# A minibinder against peptidoglycan lytic exotransglycosylase

The binder covered a mostly helical surface near the C-terminal end of its target, a peptidoglycan lytic exotransglycosylase from Pseudomonadota. This surface presented a tryptophan among basic, polar and small side chains, and two helices of the 92-residue minibinder lay across it.

Target sequence: MRTKIGCLMAITLLAGCAKDPQTTNSTTGVGGTSSGGWLQPPSQQQTASNHTGTPVAYSDYIRQAASNYGVDENLIKAIIQVESGFNPLAVSKSNAVGLMQLKASTAGRDAYRMKGRRGQPSSRELKDPAVNIDLGAAYINILQAQLAGINDPKTRQYATIVSYANGAGAMLRTFSSDRRVAVNRINQLTPDEFYQHIQKKHPAPQAPRYLWKVTTAYQAME

Starting binder sequence: MHLTKAEQKALKKRLADKLIEFGDAYYDVRDESGATPAQRAEGERIFDQGQKINVRLPSLDAGKDPDLIERFIRKLDRLIRQLRALYARIRA

Computed backbone of the complex, before any changes:
């Protein structure tokens, strides 16, 4: 009945591995793989920001992940800012971990499955900046695929942000219990009308605040 | 005064960070179940003032008018204090 999201899991049979360009030595031995610990912290620990509030060491990881998954680089930065303030060791009370505050058993497992891996990432892996950013961007790609029926790119970005916090299903249910009807209703709205709908009929009490914070951070990066 | 490109970005980031703090203060009030209708209306009036600044964020140019951005930051500080005082009254 409402199992359409489960059908999207078939997208995870993915050539996700085929999207790993081997472009730089800094990405060799991707962090969290345990393949020798070649993912070393940046030597400077990177208190020097690149003027956008992003530590220099993370800029390469973000750019590579954005390229790998077709995700807006500034959206990744905005989510990191809001979720952890660029603290790779952040752990929430609900066990969301690292720069993008991933939960191992949900978004982490979904990202693993998309990449052809079994199980879920460990907490240690999620505290690795390169691993966390890669899996977080992969999760954004999964959400974007689930929301592909939304035609307006600005509306789709807002929907992606809300879905990152609350899941695409919960977000769509604020419009209709039927997914196709929900998407059709969304496509009748301007981006501003969609934004206001979330403020009024949010999927969870935190969603209005989250949408505000991420869009505000994103706008400062443009 | 001539801000460097780095200083311009830092100033605009300061405004964005202040807007995020303002948003958190507003949503603390909005989400508080103990607020009376009058207290909720007070929170909405304060929010409307900060929203006027937020909608301008993408178009602000720290190189052309850094003083405007500083004035917005100070205004947001005042609005945050009002929201925090309101929140405290609701919780008392």
């Amino acid at each position: 009945m409402r199992t359409k999201i489960g059908c999207l899991m078939a997208i995870t049979l993915l050539a996700g591995c085929a999207k790993d360009p081997q472009t730089t030595n800094s990405t060799t031995g991707v962090g969290g793989t345990s393949s020798g610990g070649w993912l070393q912290p940046p030597s400077q620990q990177q208190t020097a920001s690149n003027h956008t509030g992003t530590p220099v060491a993370y800029s390469d990881y973000i750019r590579q992940a954005a390229s790998n998954y077709g995700v807006d680089e500034n959206l990744i930065k905005a989510i990191i800012q809001v979720e952890s303030g660029f603290n790779p060791l952040a752990v929430s009370k609900s066990n969301a971990v690292g720069l993008m505050q991933l939960k191992a058993s949900t978004a982490g497992r979904d990202a693993y499955r998309m990449k052809g891996r079994r199980g879920q990432p460990s907490s240690r892996e999620l505290k690795d900046p390169a691993v966390n950013i890669d899996l977080g961007a992969a999760y954004i790609n999964i959400l974007q695929a689930q929301l592909a029926g939304i035609n307006d790119p600005k509306t789709r970005q807002y929907a992606t942000i809300v879905s990152y916090a609350n899941g695409a299903g919960a977000m769509l249910r604020t419009f209709s219990s039927d997914r196709r009807v929900a998407v059709n209703r969304i496509n009748q709205l301007t981006p501003d009308e969609f934004y206001q709908h979330i403020q009024k009929k949010h999927p969870a009490p935190q969603a209005p605040r989250y949408l505000w914070k991420v869009t505000t951070a994103y706008q400062a990066m443009e | 005064m001539h801000l460097t490109k780095a200083e311009q970005k830092a100033l605009k980031k300061r405004l964005a960070d202040k807007l995020i703090e303002f948003g958190d203060a507003y949503y603390d009030v909005r989400d508080e179940s103990g607020a009376t209708p009058a207290q909720r209306a007070e929170g909405e009036r304060i929010f409307d003032q900060g929203q006027k600044i937020n909608v301008r964020l993408p178009s602000l140019d720290a190189g052309k008018d850094p003083d405007l951005i500083e004035r917005f930051i100070r205004k947001l500080d005042r609005l945050i204090r009002q929201l925090r005082a309101l929140y405290a009254r609701i919780r008392a």

Nothing was measured in the lab, and both the structures and the effect of each mutation came from prediction. Each variant was made from, and compared with, the best design up to that point, called the parent.

## The early turns of helix 1 and the far end of helix 2

Lys13His + Ala16Gly changed two binder residues in helix 1. Lys13 had only grazed target Thr52 and Gln81, and Ala16 had lightly touched target Thr216 and Ala220. With this variant, binding was expected to increase over the starting design, and it became the parent. The binder shifted, and His13 rested against target Ala220 and Met221 while hydrogen bonding to the Ala220 backbone. Gly16 kept the same light contacts. A closer fit around Ala220 may have helped, but the two mutations were not tested separately.

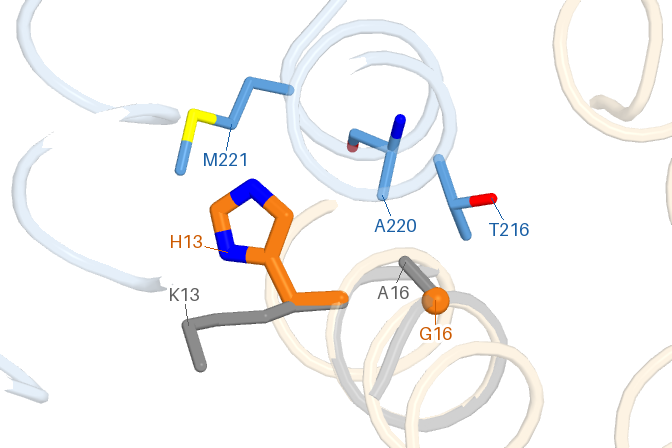
Lys13His + Ala16Gly near target Thr216, Ala220 and Met221, with the old binder laid onto the new pose, old side chains in gray, new in orange and target residues in blue. Throughout, dashed lines are the polar contacts of just the one model drawn; some don't hold up in repeat predictions, and the text doesn't count them.

Asn54His + Pro58Leu altered helix 2, where Asn54 had leaned on target Trp212 and Pro58 on target Gln219. According to the prediction, the pair made the binder far worse at holding the target. His54 added hydrogen bonds to target Thr215 and Thr216, and Leu58 reached target Glu222. However, the binder moved, separating its Ile20 from target Ala217 and costing its Arg30 a hydrogen bond to target Gln199. The local gains may have come at the expense of helix 1.

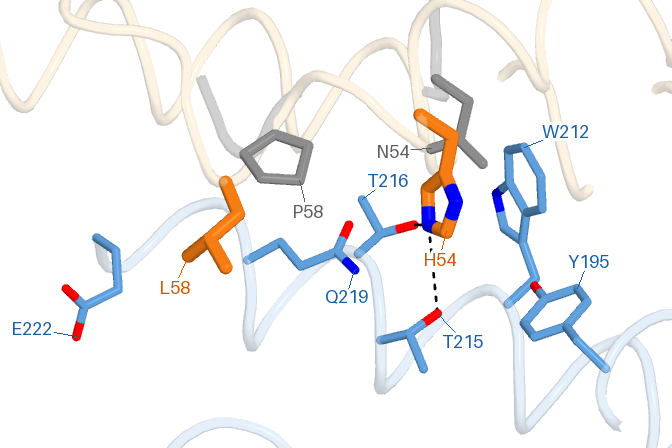
Asn54His + Pro58Leu among target Tyr195, Trp212, Thr215, Thr216, Gln219 and Glu222.

## The middle of both helices

Leu19Phe + Glu21Lys replaced a leucine that lay against target Thr216 and a glutamate with no steady partner on the target. Predicted affinity fell sharply relative to the parent. The binder could not be placed reliably, so there were no new contacts to read. Crowding by the phenylalanine ring was one possible cause, and the charge reversal another.

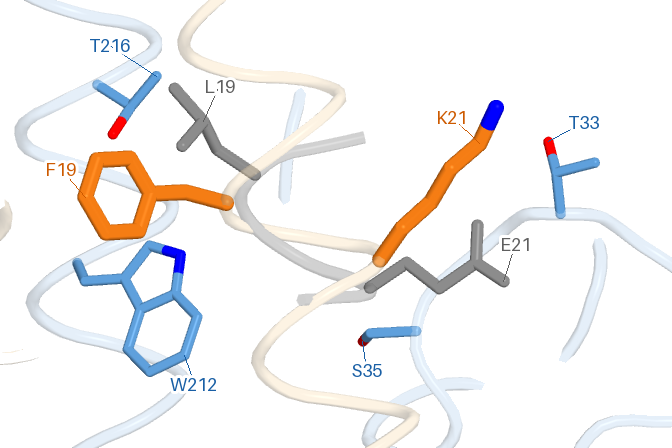
Leu19Phe + Glu21Lys with target Thr33, Ser35, Trp212 and Thr216.

Tyr26Ile removed an aromatic residue that had no lasting contact with the target. For modelled binding, it was strongly detrimental. Ile26 made no steady contact either, but the pose changed and binder Arg30 lost its hydrogen bonds to the side chain and backbone of target Gln199. Tyr26 may have supported this stretch of helix 1 in a way that a shorter, beta-branched residue could not.

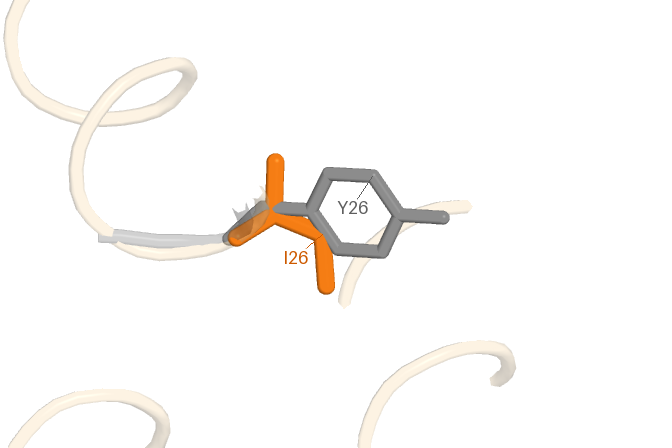
Tyr26Ile, with the old binder laid onto the new pose and no target residue close enough to draw.

In Phe22His + Asp48Leu, the outgoing phenylalanine had rested on target Trp212, while the aspartate had no regular target contact. The complex was predicted to form far less readily. Neither new residue engaged the target, and in the shifted pose binder Arg30 lost a hydrogen bond to target Gln199. Losing a hydrophobic ring beside Trp212 was a plausible cause, although Leu48 could also have contributed.

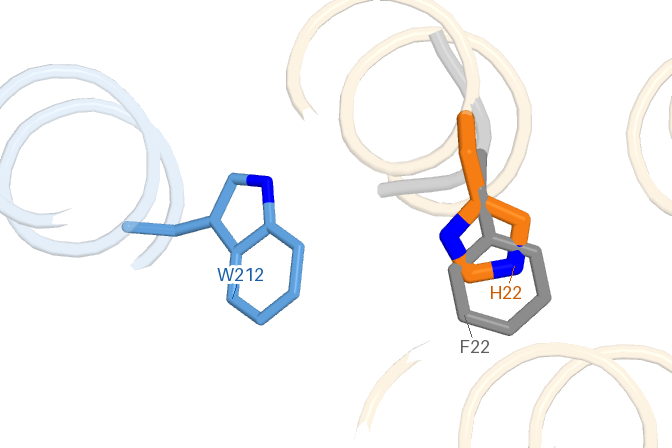
Phe22His beside target Trp212.

Phe47Met exchanged another binder ring that touched target Trp212. Its computed effect on binding was neutral, and the parent was kept. Met47 still lay against the tryptophan, and binder Leu57 gained contact with target Thr216. A flexible hydrophobic side chain apparently served as well as an aromatic one here.

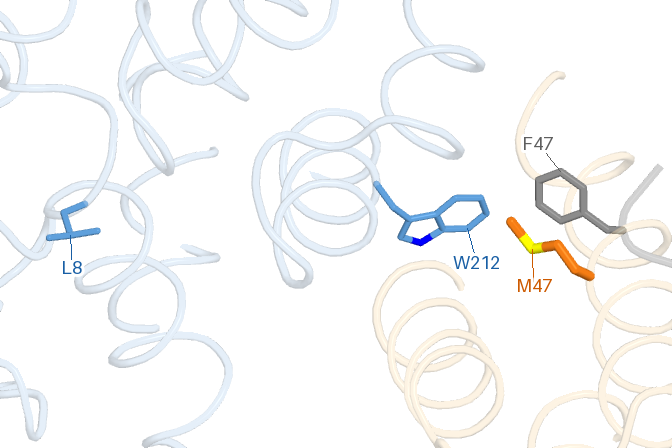
Phe47Met with target Leu8 and Trp212.

Asp48Thr changed only the neighbouring aspartate, which had no steady target partner. Binding was expected to rise above the parent's, and the mutation was carried forward. Thr48 also stayed off the target, while the binder shifted and its His13 lost its packing against target Ala220. These contacts did not explain the gain.

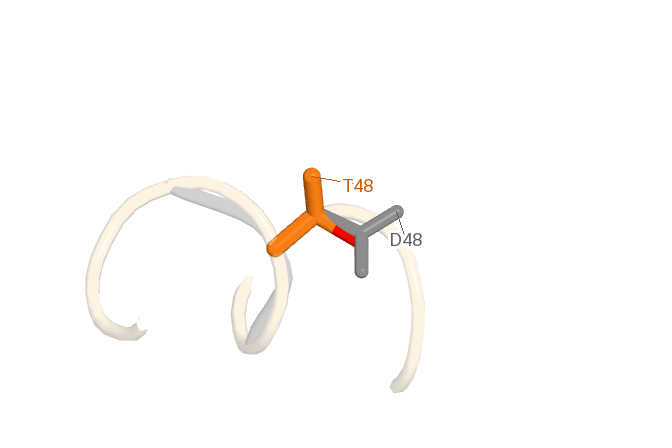
Asp48Thr, with the old binder overlaid on the new pose and no target residue within drawing range.

## The ends of the interface

Asp31Asn + Leu57Phe altered an aspartate that formed a salt bridge with target Arg209 and a leucine that sat on target Gln219 and Ala220. In the prediction, the binder held the target less well. Asn31 gave up the salt bridge for a hydrogen bond to the backbone of target Pro205, and Phe57 kept the leucine's partners. As the pose shifted, binder His13 and Gln51 lost their packing against target Thr52 and Trp212, respectively. The lost charge, the added bulk or both could have been responsible.

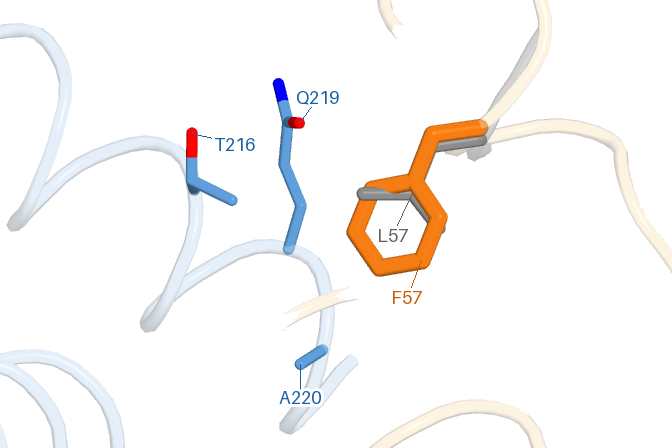
Leu57Phe near target Thr216, Gln219 and Ala220, with the old binder laid onto the new pose.

His13Gln replaced the histidine, which in this parent rested on target Thr52. Predicted affinity was maintained, and His13 stayed in the parent. Gln13 touched the same threonine, suggesting that a polar side chain of similar reach could stand in for the ring.

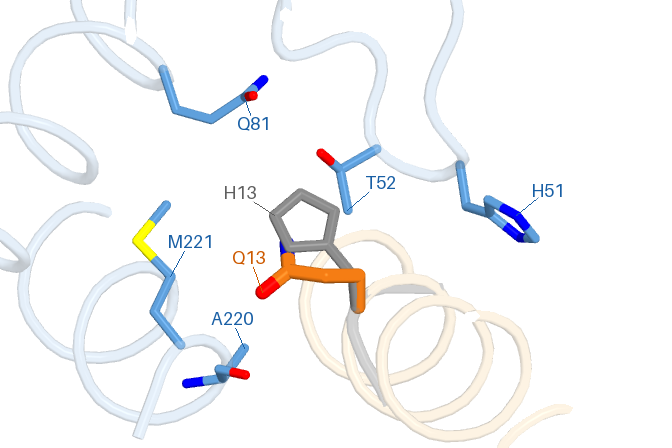
His13Gln among target His51, Thr52, Gln81, Ala220 and Met221.

## Helix 1 along the target's Arg209 helix

Ile20Phe + Asp28Arg changed an isoleucine nestled among target Lys213, Thr216 and Ala217 and an aspartate paired with target Arg209. The combination was highly detrimental to predicted binding. No dependable pose emerged. Arg28 would have put a positive charge next to Arg209, and Phe20 may have been too large for its site, but the two effects could not be separated.

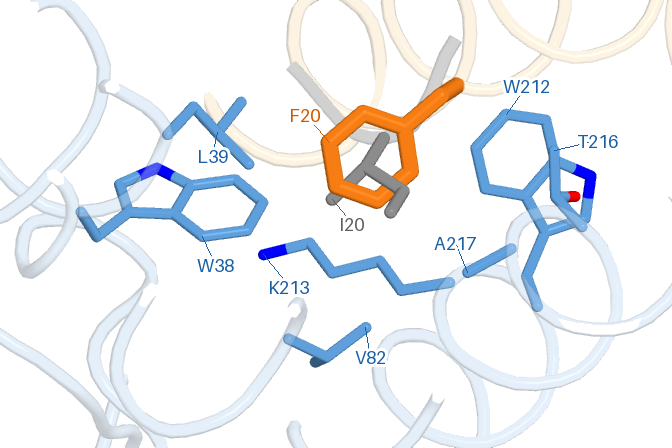
Ile20Phe with target Trp38, Leu39, Val82, Trp212, Lys213, Thr216 and Ala217.

Gly23Met + Arg30His replaced a glycine that just brushed target Trp212 and the arginine that hydrogen bonded to target Gln199. The modelled complex formed far less readily. Again the binder's position was uncertain. Methionine may have filled space needed by the tryptophan, and histidine may have been too short to reproduce the arginine's bonds.

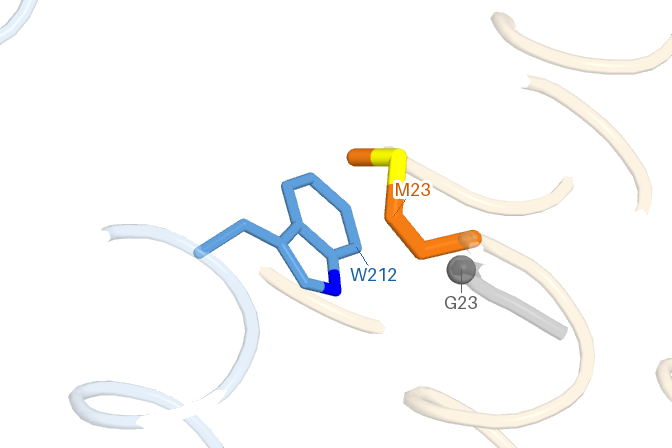
Gly23Met next to target Trp212.

Asp28Tyr changed a single salt-bridge partner of target Arg209. Its computed effect on binding was very unfavorable. Tyr28 only skimmed target Gly37, the binder moved, and its Asp24 lost a backbone hydrogen bond with Arg209. This suggested that the acid at position 28 helped anchor helix 1 on the arginine, consistent with the earlier variant containing Asp28Arg.

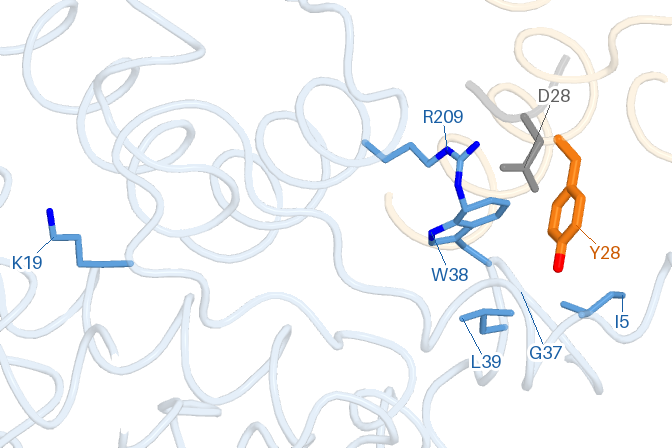
Asp28Tyr with target Ile5, Lys19, Gly37, Trp38, Leu39 and Arg209.

## Around target Gln219, Gln199 and Thr52

Ala10Glu + Asn54Lys replaced an alanine in faint contact with target His51 and the asparagine beside target Trp212. Binding was expected to increase greatly, and this variant became the parent. Lys54 lay along target Trp212 and Thr216 and hydrogen bonded to Thr215 and Gln219. Glu10 only grazed target Thr52, and binder His13 regained target Ala220. Lysine probably suited the site because its long, flexible chain could cover the ring and still bring its amine to polar groups beyond. The more rigid histidine tried earlier, alongside Pro58Leu, had also made hydrogen bonds, but in a displaced pose.

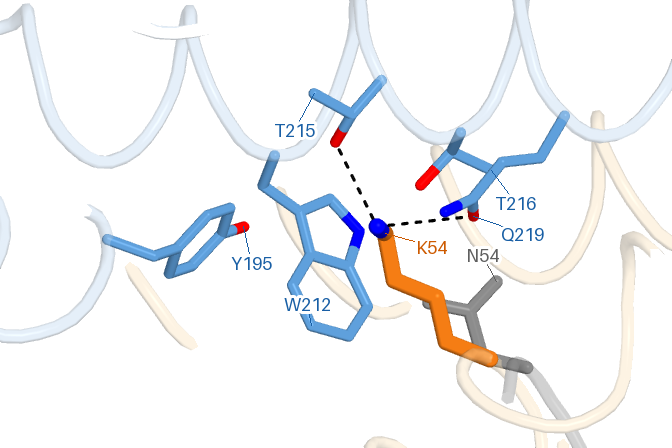
Asn54Lys among target Tyr195, Trp212, Thr215, Thr216 and Gln219.

Leu57Pro removed a side chain that now covered target Thr216, Gln219 and Ala220. According to the prediction, it weakened the binder's hold. Pro57 had no steady target contact. Binder Lys54 traded its bond to target Gln219 for others, binder Asp17 lost its bond to target Gln81, and binder Gln51 left target Trp212. The lost hydrophobic cover probably mattered, and proline may also have distorted the helix.

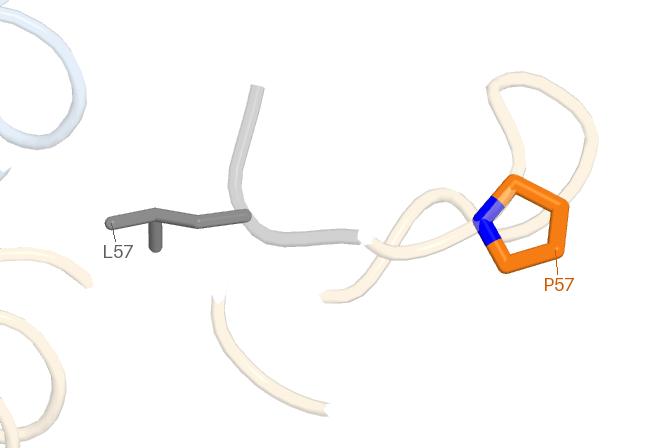
Leu57Pro, with the old binder laid onto the new pose and no target residue near enough to show.

Tyr27Phe + Pro58Val altered a tyrosine that lay against target Pro208, Arg209 and Trp212 while hydrogen bonding to Gln199, along with the proline on target Gln219. Modelled affinity stayed level with the parent, and neither mutation was kept. Phe27 preserved the ring contacts without the hydrogen bond, and Val58 still touched Gln219. Binder Lys54 switched a hydrogen bond from target Gln219 to Tyr195. The ring at position 27 seemed to matter more than its hydroxyl.

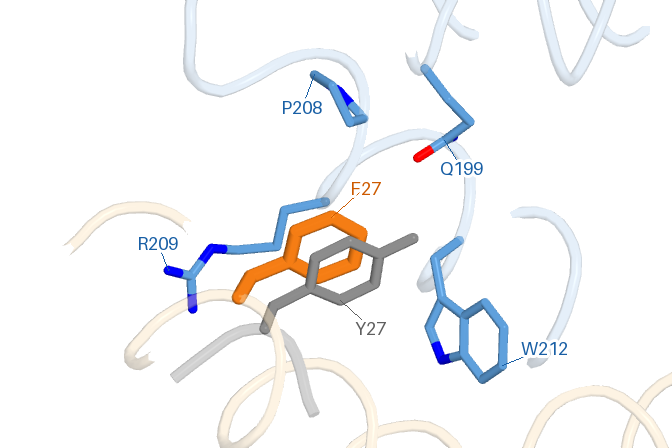
Tyr27Phe with target Gln199, Pro208, Arg209 and Trp212.

Glu10Ala restored the original residue in place of the glutamate that grazed target Thr52. The reversion was neutral for predicted binding, and the parent retained Glu10. Ala10 had no steady target contact. Because this variant kept Lys54, it identified Asn54Lys as the main source of the earlier large gain.

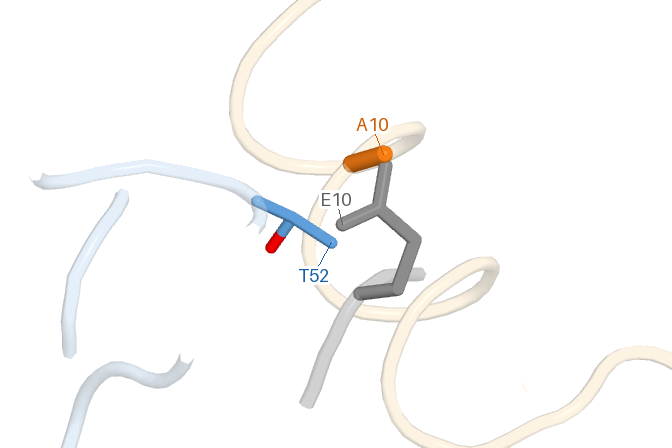
Glu10Ala near target Thr52.

Pro58Lys replaced the proline resting on target Gln219. The complex was predicted to form about as readily, so the parent stood. Lys58 made a salt bridge with target Glu222, while binder Lys54 again exchanged target Gln219 for Tyr195. A salt bridge at the rim, where water competes for both charges, may have added little.

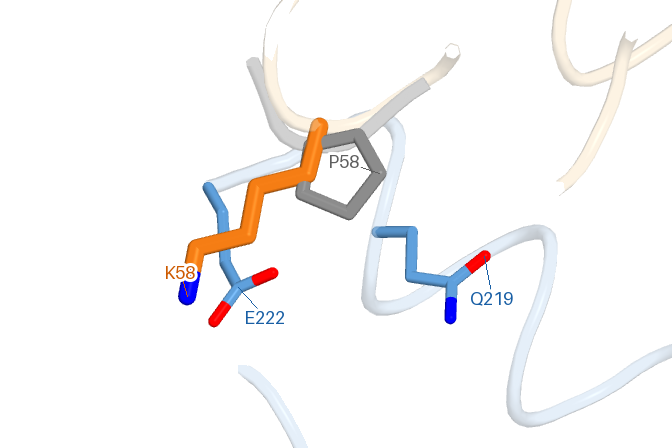
Pro58Lys beside target Gln219 and Glu222.

## The interface as a whole

The best design overall carried Ala10Glu + Lys13His + Ala16Gly + Asp48Thr + Asn54Lys. It was predicted to bind far better than the starting design, and its interface was modelled with confidence.

Final binder sequence: MHLTKAEQKELKHRLGDKLIEFGDAYYDVRDESGATPAQRAEGERIFTQGQKIKVRLPSLDAGKDPDLIERFIRKLDRLIRQLRALYARIRA

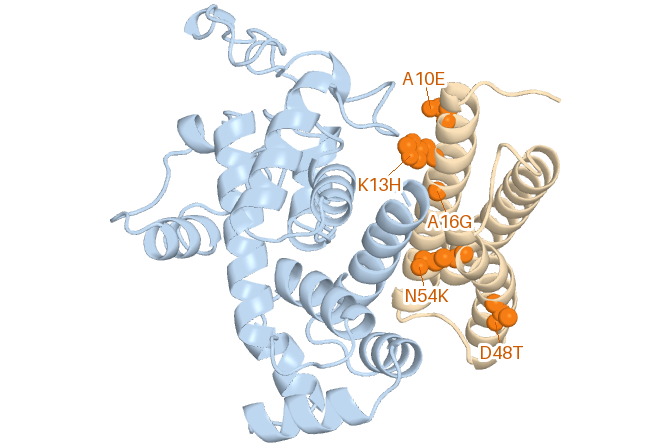
The whole final complex, with the target in pale blue, the binder in pale orange and side chains that differ from the start as orange spheres.

The predictions favored a binder that surrounded target Trp212 with hydrophobic side chains: phenylalanine at binder position 22, tyrosine or phenylalanine at 27, and phenylalanine or methionine at 47. On helix 2, they favored lysine at 54, reaching across that tryptophan to target Thr215 and Gln219, and leucine at 57 over target Thr216, Gln219 and Ala220. On helix 1, the preferred designs kept aliphatic Leu19 and Ile20 against target Thr216, acidic Asp24, Asp28 and Asp31 facing target Arg209, and Arg30 reaching target Gln199. Binder His13 and Gly16 were favored as a pair, and Tyr26 and Thr48 were favored despite having no steady target contact. Positions 10, 13 and 58 tolerated some variety.

The clearest things to avoid, according to the predictions, were losing the acid at binder position 28, proline at 57 and isoleucine at 26. Extra bulk at 19, 20, 23 or 57, histidine at 22, 30 or 54, and asparagine at 31 also appeared in disfavored variants, though each was tested only alongside a second mutation.